# Mutating a minibinder against a plant leucine-rich repeat protein

The target was a leucine-rich repeat-containing N-terminal plant-type domain-containing protein from Pentapetalae.

Target sequence: MNQLTGTIPGRIFTFPITNLQLQRNLFSGRIAPDGQVSIANVDLSYNRLSGEISPLFSTVQSLYLNNNRFTGQVPGSFVDRLLAANIQVLYLQHNFLTGIQIDPTAEIPVSSSLCLQYNCMVPPVQTPCPLKAGKQTARPTAQCN

Starting minibinder: MEIVNVDETKPYLAEALGLPLETKEEFIEYFKKEGIKNIAFFVPEENALYEYIYDEKDGDDTLTAKKYDLD

Backbone model:
């Protein structure tokens, strides 16, 4: 990975590709696809991306957004597709997310991973996650203002 | 979409992977070893997306590069 900077154009998510790797750069700003996403795997982890997560990303099989500056609520379409086993990986740990509307009794498929550590909410559910995701806890309150 | 020369563009792939790979054969061996069938990444200075596709067809491994201009 490298020191790429600037914003990510929303159009790149509309191309007919399968595996998009943009992790561990210095990309910043808001990000949203310009249209329908058919990409199976998108890794945007370890950047400086901000704003709310676009629901247009919910068509992925695997989405890595961990270690960014995303805010707001997780769009409900991600929850629906995770519970239906359409999404296998949803890494959201180490952001500034404030909520996710998921029934605490929901059964997340065993093949799926939802990681929510170190956001501005206590993770309401737990799945197996990488060791580096850390403990199932919220960020200190001072980091969420 | 444009199919581009792997030997001319492989430095972008090495940078995207963060690996000191230099030859087309080294990239093919890496993709095969890691089970990677394809990878795409954005090159802001060209305003373009590059996609590398590894194909293990009929015993003849190939690596193809495609370029998608955003302009």
């Amino acid at each position: 990975m490298n020191q790429l900077t600037g914003t990510i154009p929303g159009r790149i998510f509309t191309f007919p590709i399968t595996n998009l790797q943009l992790q561990r750069n210095l990309f910043s700003g808001r990000i949203a696809p310009d249209g329908q996403v058919s990409i199976a795997n998108v890794d945007l982890s370890y950047n400086r991306l901000s704003g709310e997560i676009s629901p247009l990303f919910s068509t992925v099989q695997s989405l890595y957004l961990n270690n960014n500056r995303f805010t707001g609520q997780v769009p409900g379409s991600f929850v629906d597709r995770l519970l239906a086993a359409n999404i296998q990986v949803l890494y959201l740990q180490h952001n500034f997310l404030t909520g996710i509307q998921i029934d605490p009794t929901a059964e997340i498929p065993v093949s799926s991973s939802l990681c929510l550590q170190y956001n501005c909410m206590v993770p309401p559910v737990q799945t197996p996650c990488p060791l580096k995701a850390g403990k199932q806890t919220a960020r200190p309150t001072a980091q969420c203002n | 979409m444009e199919i581009v020369n792997v030997d001319e563009t492989k430095p972008y792939l090495a940078e995207a992977l963060g690996l000191p790979l230099e030859t087309k054969e080294e990239f093919i061996e890496y993709f095969k070893k890691e089970g990677i069938k394809n990878i795409a990444f954005f090159v802001p200075e060209e305003n373009a997306l590059y996609e590398y596709i590894y194909d293990e067809k009929d015993g003849d491994d190939t690596l193809t590069a495609k370029k998608y201009d955003l302009d």

The structures and binding effects that follow may be plausible, but all were computed and none measured.

## E to W at position 15, P to Q at position 44

We begin with a pair of mutations. In the binder's first helix, E15 formed a backbone hydrogen bond with target M1 and touched N2, while P44, in a loop, rested against target L4 and F27. Predicted binding was greatly reduced, and no reliable complex emerged. Either the bulky tryptophan or the loss of proline's rigid, nonpolar ring could have been responsible.

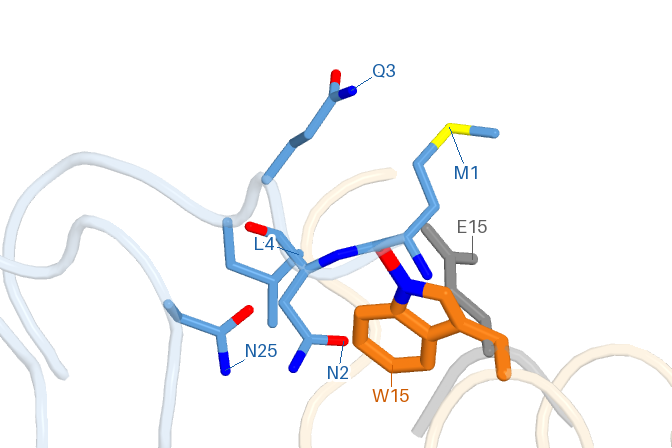
E to W at position 15 beside target M1, N2, Q3, L4 and N25, with the old side chain gray, the new one orange and target residues blue. Throughout, dashed lines are the polar contacts of just the one model drawn; the discussion ignores those that don't recur across predictions.

## D to N at position 71

This design neutralized the side chain of the binder's terminal residue, which only grazed target R11. Predicted binding was essentially unchanged. The asparagine made no lasting contact, so any attraction between aspartate and arginine had probably counted for little.

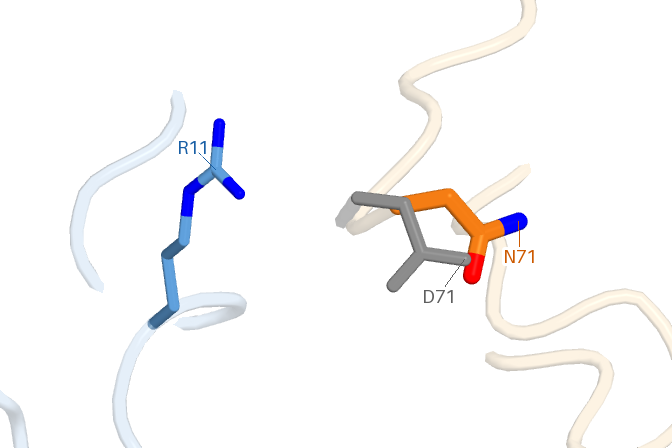
D to N at position 71, with target R11.

## E to L at position 15, F to V at position 42

Here E15, next to target M1 and N2, became nonpolar. Meanwhile a smaller residue replaced F42, which reached from the binder's first strand to target P9, I12 and F27. The design ranked far lower and could not be placed with confidence. Valine may have been too short to span that hydrophobic patch, though the leucine could also have mattered.

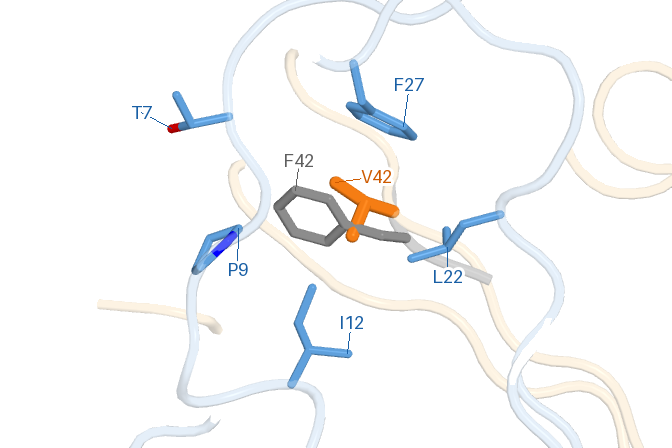
F to V at position 42 among target T7, P9, I12, L22 and F27.

## E to Q at position 15, N to H at position 38

An amide replaced E15, again beside target M1 and N2. A ring replaced N38, a first-strand residue that touched target T18 and hydrogen-bonded to N19 through backbone. Predicted affinity was lower. H38 kept both interactions, but Q15 only brushed M1. That loosening might explain the decline, although neither mutation was tested alone.

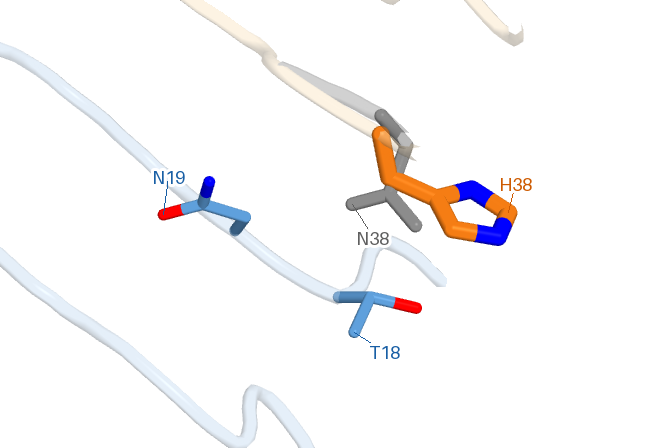
N to H at position 38, with target T18 and N19.

## F to L at position 27

The binder had an F27 of its own, in its second helix and out of steady contact with the target. With leucine there, the design ranked about level with the parent sequence. The leucine also stayed clear of the interface. Binder F42 lost its contact with target F27, apparently at little cost.

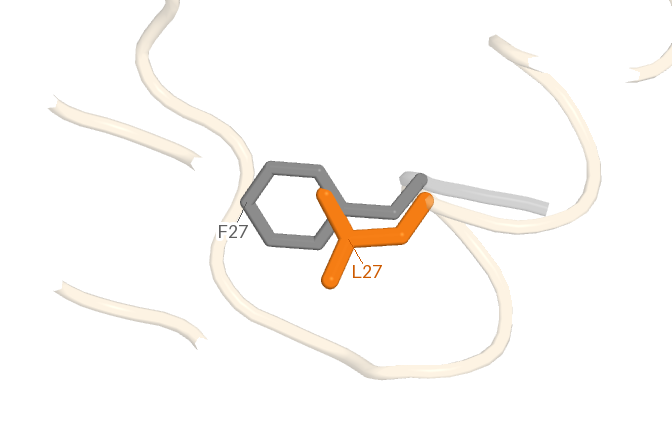
F to L at binder position 27, with no target residue near enough to draw.

## L to F at position 49

Now consider the binder's second strand, where L49 lay against target F15 and I17. Exchanging it for phenylalanine sharply reduced predicted binding and left the binding geometry uncertain. Both side chains are hydrophobic, so the likely difficulty was fit: a broad, rigid ring may have crowded a space that suited leucine.

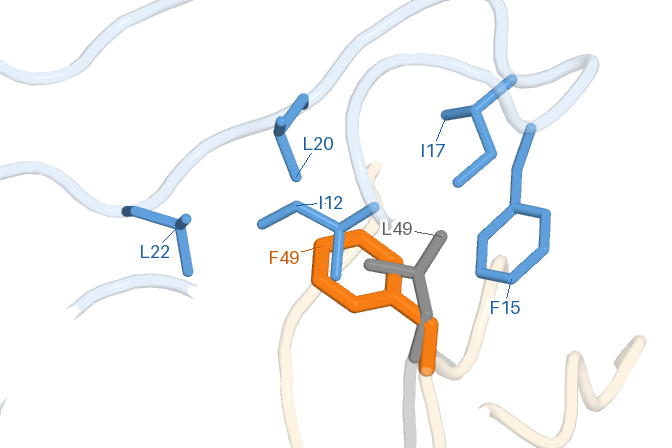
L to F at position 49 near target I12, F15, I17, L20 and L22.

## Y to L at position 68

On the binder's third strand, Y68 covered target F15, P16 and I17. The leucine design was predicted to bind much more weakly, with no dependable docking arrangement. Aromatic rings sit well against proline and phenylalanine, and leucine probably could not supply the same reach or flat surface.

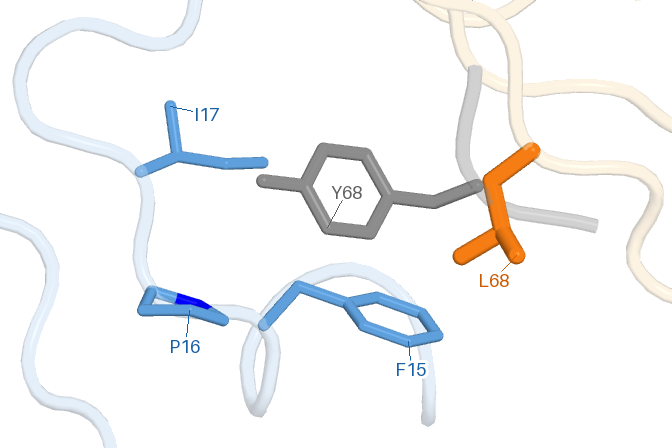
Y to L at position 68, with target F15, P16 and I17.

## N to S at position 38, D to E at position 55

This design shortened N38, which contacted target T18 and N19, and lengthened D55, a second-strand residue with no steady target partner. Predicted binding was improved, and both mutations entered the parent sequence.

S38 kept the backbone hydrogen bond to N19 but gave up T18, E55 remained off the interface, and binder P44 lost touch with target F27. These contacts did not explain the gain or show which mutation produced it.

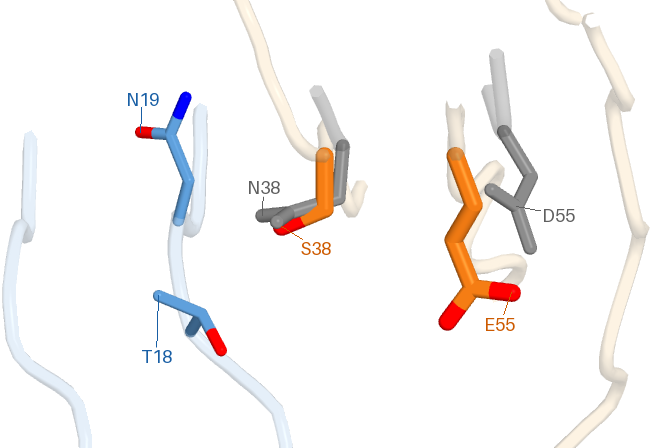
N to S at position 38 and D to E at position 55, with target T18 and N19.

## L to R at position 70

In the binder's terminal loop, L70 nestled against target P9, I12 and F15 and made a backbone hydrogen bond with R11. With arginine in its place, predicted affinity was far lower and the complex was poorly defined. A positive charge was presumably unwelcome on a nonpolar patch bordered by the target's own arginine.

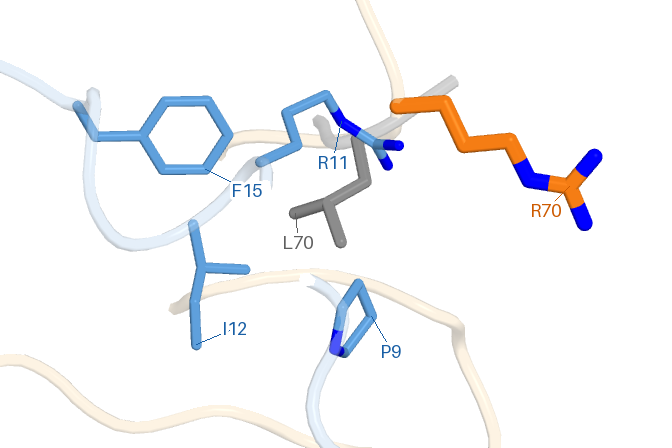
L to R at position 70 among target P9, R11, I12 and F15.

## L to R at position 49

We return to L49, which in the new parent sequence touched target I12 and F15. The arginine design ranked far lower, with no trustworthy placement on the target. Burying a charge is costly, and arginine, like phenylalanine, is larger than leucine. Together the two results suggested a site selective for size and shape.

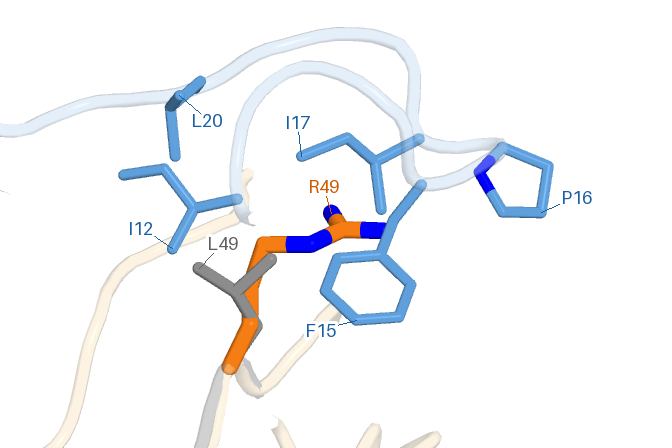
L to R at position 49, with the variant laid onto the earlier design's pose near target I12, F15, P16, I17 and L20.

## I to P at position 39, L to G at position 70

Proline replaced I39, which leaned on target Q21 from the binder's first strand. Glycine removed the side chain of L70 from target P9, I12 and F15. Predicted binding was severely reduced.

P39 only skimmed target N19 and Q21, G70 only skimmed R11 and F15, and binder S38 lost its hydrogen bond to N19. Binder I36, F41 and P44 gained contacts with target N19, Q21 and F27 respectively, without making up the deficit. Proline may have distorted the strand, and glycine likely left the hydrophobic patch uncovered.

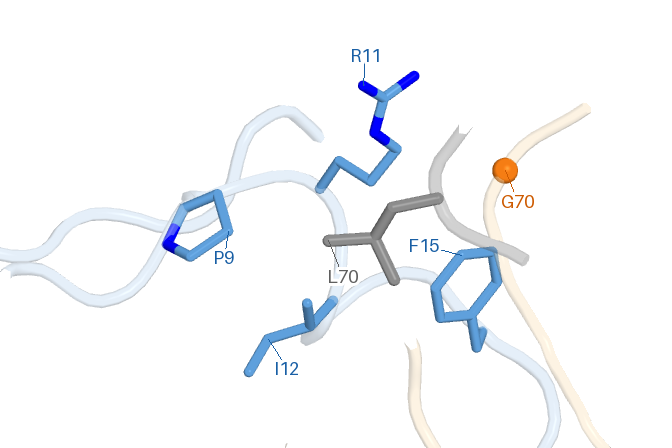
L to G at position 70, with target P9, R11, I12 and F15.

## F to I at position 41

F41, also on the binder's first strand, had only glancing contact with target L20 and Q21. The isoleucine design was predicted to bind more tightly and became the parent sequence. I41 added just a light touch on target L22, so contacts offered little explanation. Beta-branched residues favor strands, and isoleucine perhaps steadied this one, whose A40 formed backbone hydrogen bonds with target N19 and Q21.

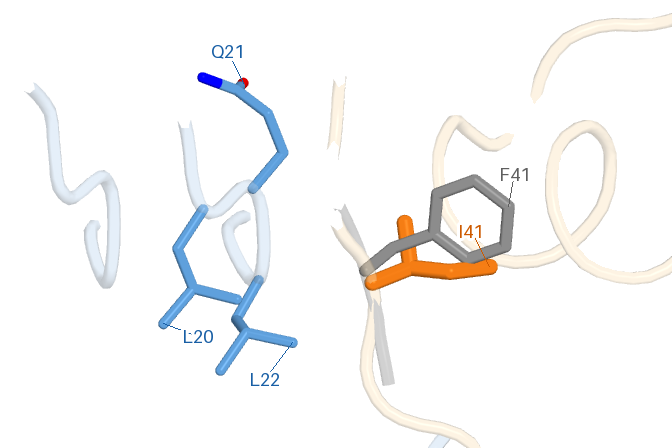
F to I at position 41 beside target L20, Q21 and L22.

## E to S at position 15, I to S at position 39

This design put serine at two binder sites: E15, by now only brushing target N2, and I39, still against Q21. Predicted affinity was much lower.

S15 grazed target M1 and N2, while S39 kept its contact with Q21 and even added a hydrogen bond to it. Binder A40 lost target I17, and binder L49 shifted from I12 to I17. Losing isoleucine's strand-favoring bulk may have outweighed the new bond, though S15 could share the blame.

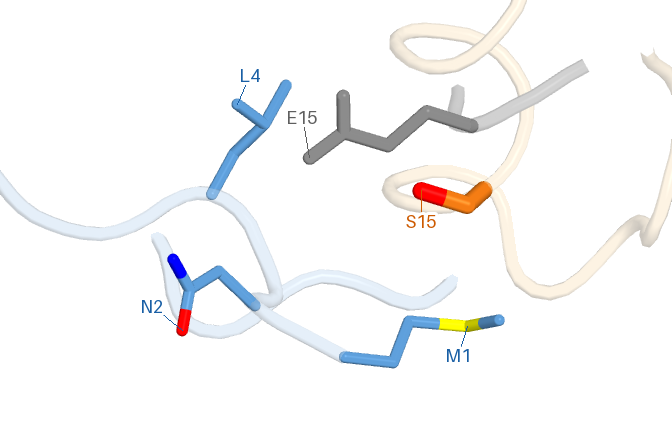
E to S at position 15, with target M1, N2 and L4.

## K to E at position 57

What about reversing a charge? K57, on the binder's second strand, had no persistent contact with the target. Predicted binding stayed about the same, and the parent sequence was retained. E57 found no partner either, which suggested that charge here mattered little.

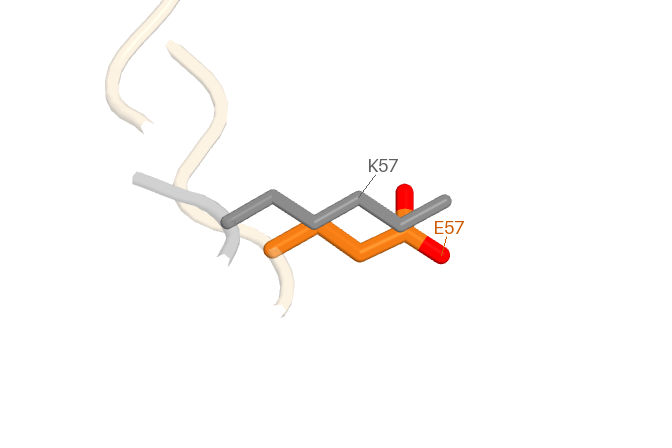
K to E at position 57, with no target residue near enough to draw.

## F to L at position 42, E to Q at position 51

Both mutations were chemically conservative. Binder F42 now contacted target P9, I12, L22 and F27, and E51, on the second strand, lay against target I17. The design ranked far below the parent sequence and yielded no convincing complex. As with valine, losing the ring at position 42 was a plausible cause, but the glutamine's share could not be separated.

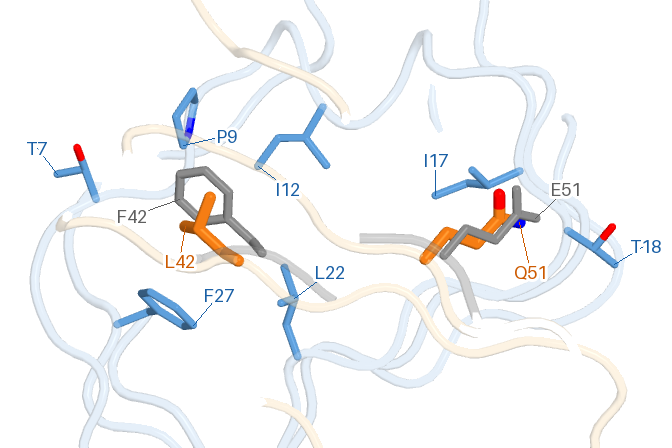
F to L at position 42 and E to Q at position 51, with target T7, P9, I12, I17, T18, L22 and F27.

## E to A at position 15, E to R at position 51

Two binder glutamates changed together: E15, lightly touching target N2, and E51, against I17. Predicted binding was strongly reduced, and the binder's position was unresolved. Since E15 contributed so little contact, the longer, oppositely charged R51 was the likelier culprit, though it was never tested alone.

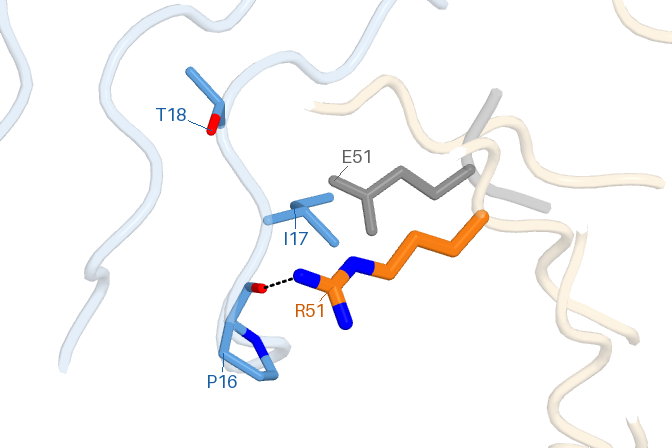
E to R at position 51 near target P16, I17 and T18.

## I to T at position 39, E to M at position 51

Here I39, against target Q21, became more polar, while E51, against I17, became nonpolar. This design was predicted to bind far more weakly and had no reliable bound arrangement. Methionine might seem a natural partner for I17, and threonine kept the beta branch. Perhaps position 39 needed nonpolar bulk, or position 51 needed its acid; the pair could not tell us which.

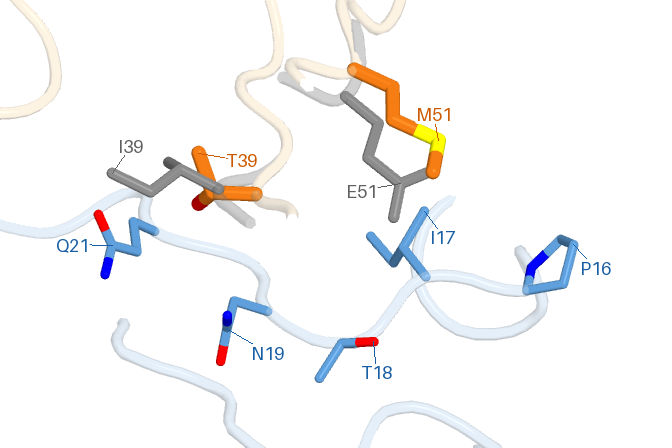
E to M at position 51 and I to T at position 39, with target P16, I17, T18, N19 and Q21.

## P to I at position 11, E to K at position 15

Both mutations fell in the binder's first helix, where P11 made no steady target contact and E15 just reached target N2. Predicted affinity was higher, and both were kept.

I11 remained off the interface and K15 still only grazed N2, so contacts did not account for the gain. Removing proline may have helped the helix, or the charge reversal may have contributed. Either way, position 15 did not require glutamate.

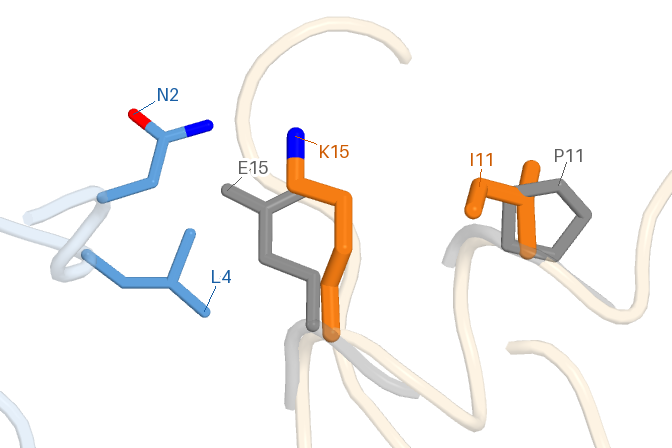
E to K at position 15 and P to I at position 11, with target N2 and L4.

## What this target wants from a binder

The best design carried P to I at position 11, E to K at 15, N to S at 38, F to I at 41 and D to E at 55. It ranked far higher than the starting sequence, with a confidently predicted interface.

Final sequence: MEIVNVDETKIYLAKALGLPLETKEEFIEYFKKEGIKSIAIFVPEENALYEYIYEEKDGDDTLTAKKYDLD

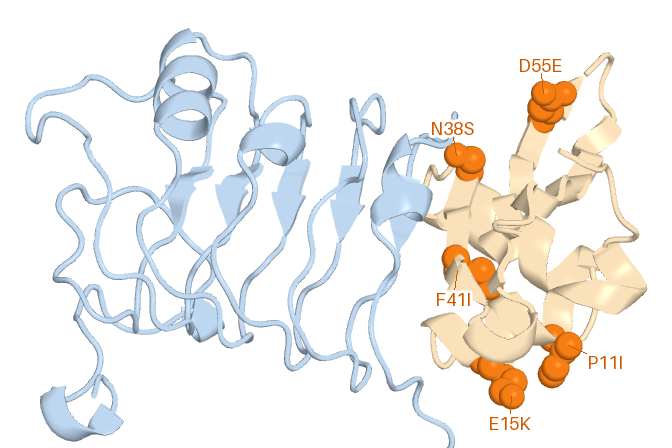
The final complex, with the target pale blue, the binder pale orange and side chains that differ from the start as orange spheres.

The predictions favored a binder strand paired with the target's backbone. Binder A40 hydrogen-bonded to target N19 and Q21, with its small side chain against I17 and L20. Around it, they favored serine at position 38 and isoleucine at 39 and 41.

They also favored keeping a close-fitting hydrophobic cover: binder L49 on target I12 and F15, aromatic Y68 on F15, P16 and I17, and L70 on P9, I12 and F15. Single mutations supported all three. Evidence was less direct for binder F42 on target P9, I12 and F27, P44 on L4 and F27, and E51 on I17, because these changed only in pairs.

The changes to avoid, by these predictions, were larger residues at binder position 49, positive charge at 49 or 70, loss of the ring at 68 and probably 42, and probably proline or small polar residues at 39. Positions 27, 57 and 71 tolerated the mutations tried. Overall, the modelled gains came from adjusting residues around the hydrophobic center while leaving its side chains in place.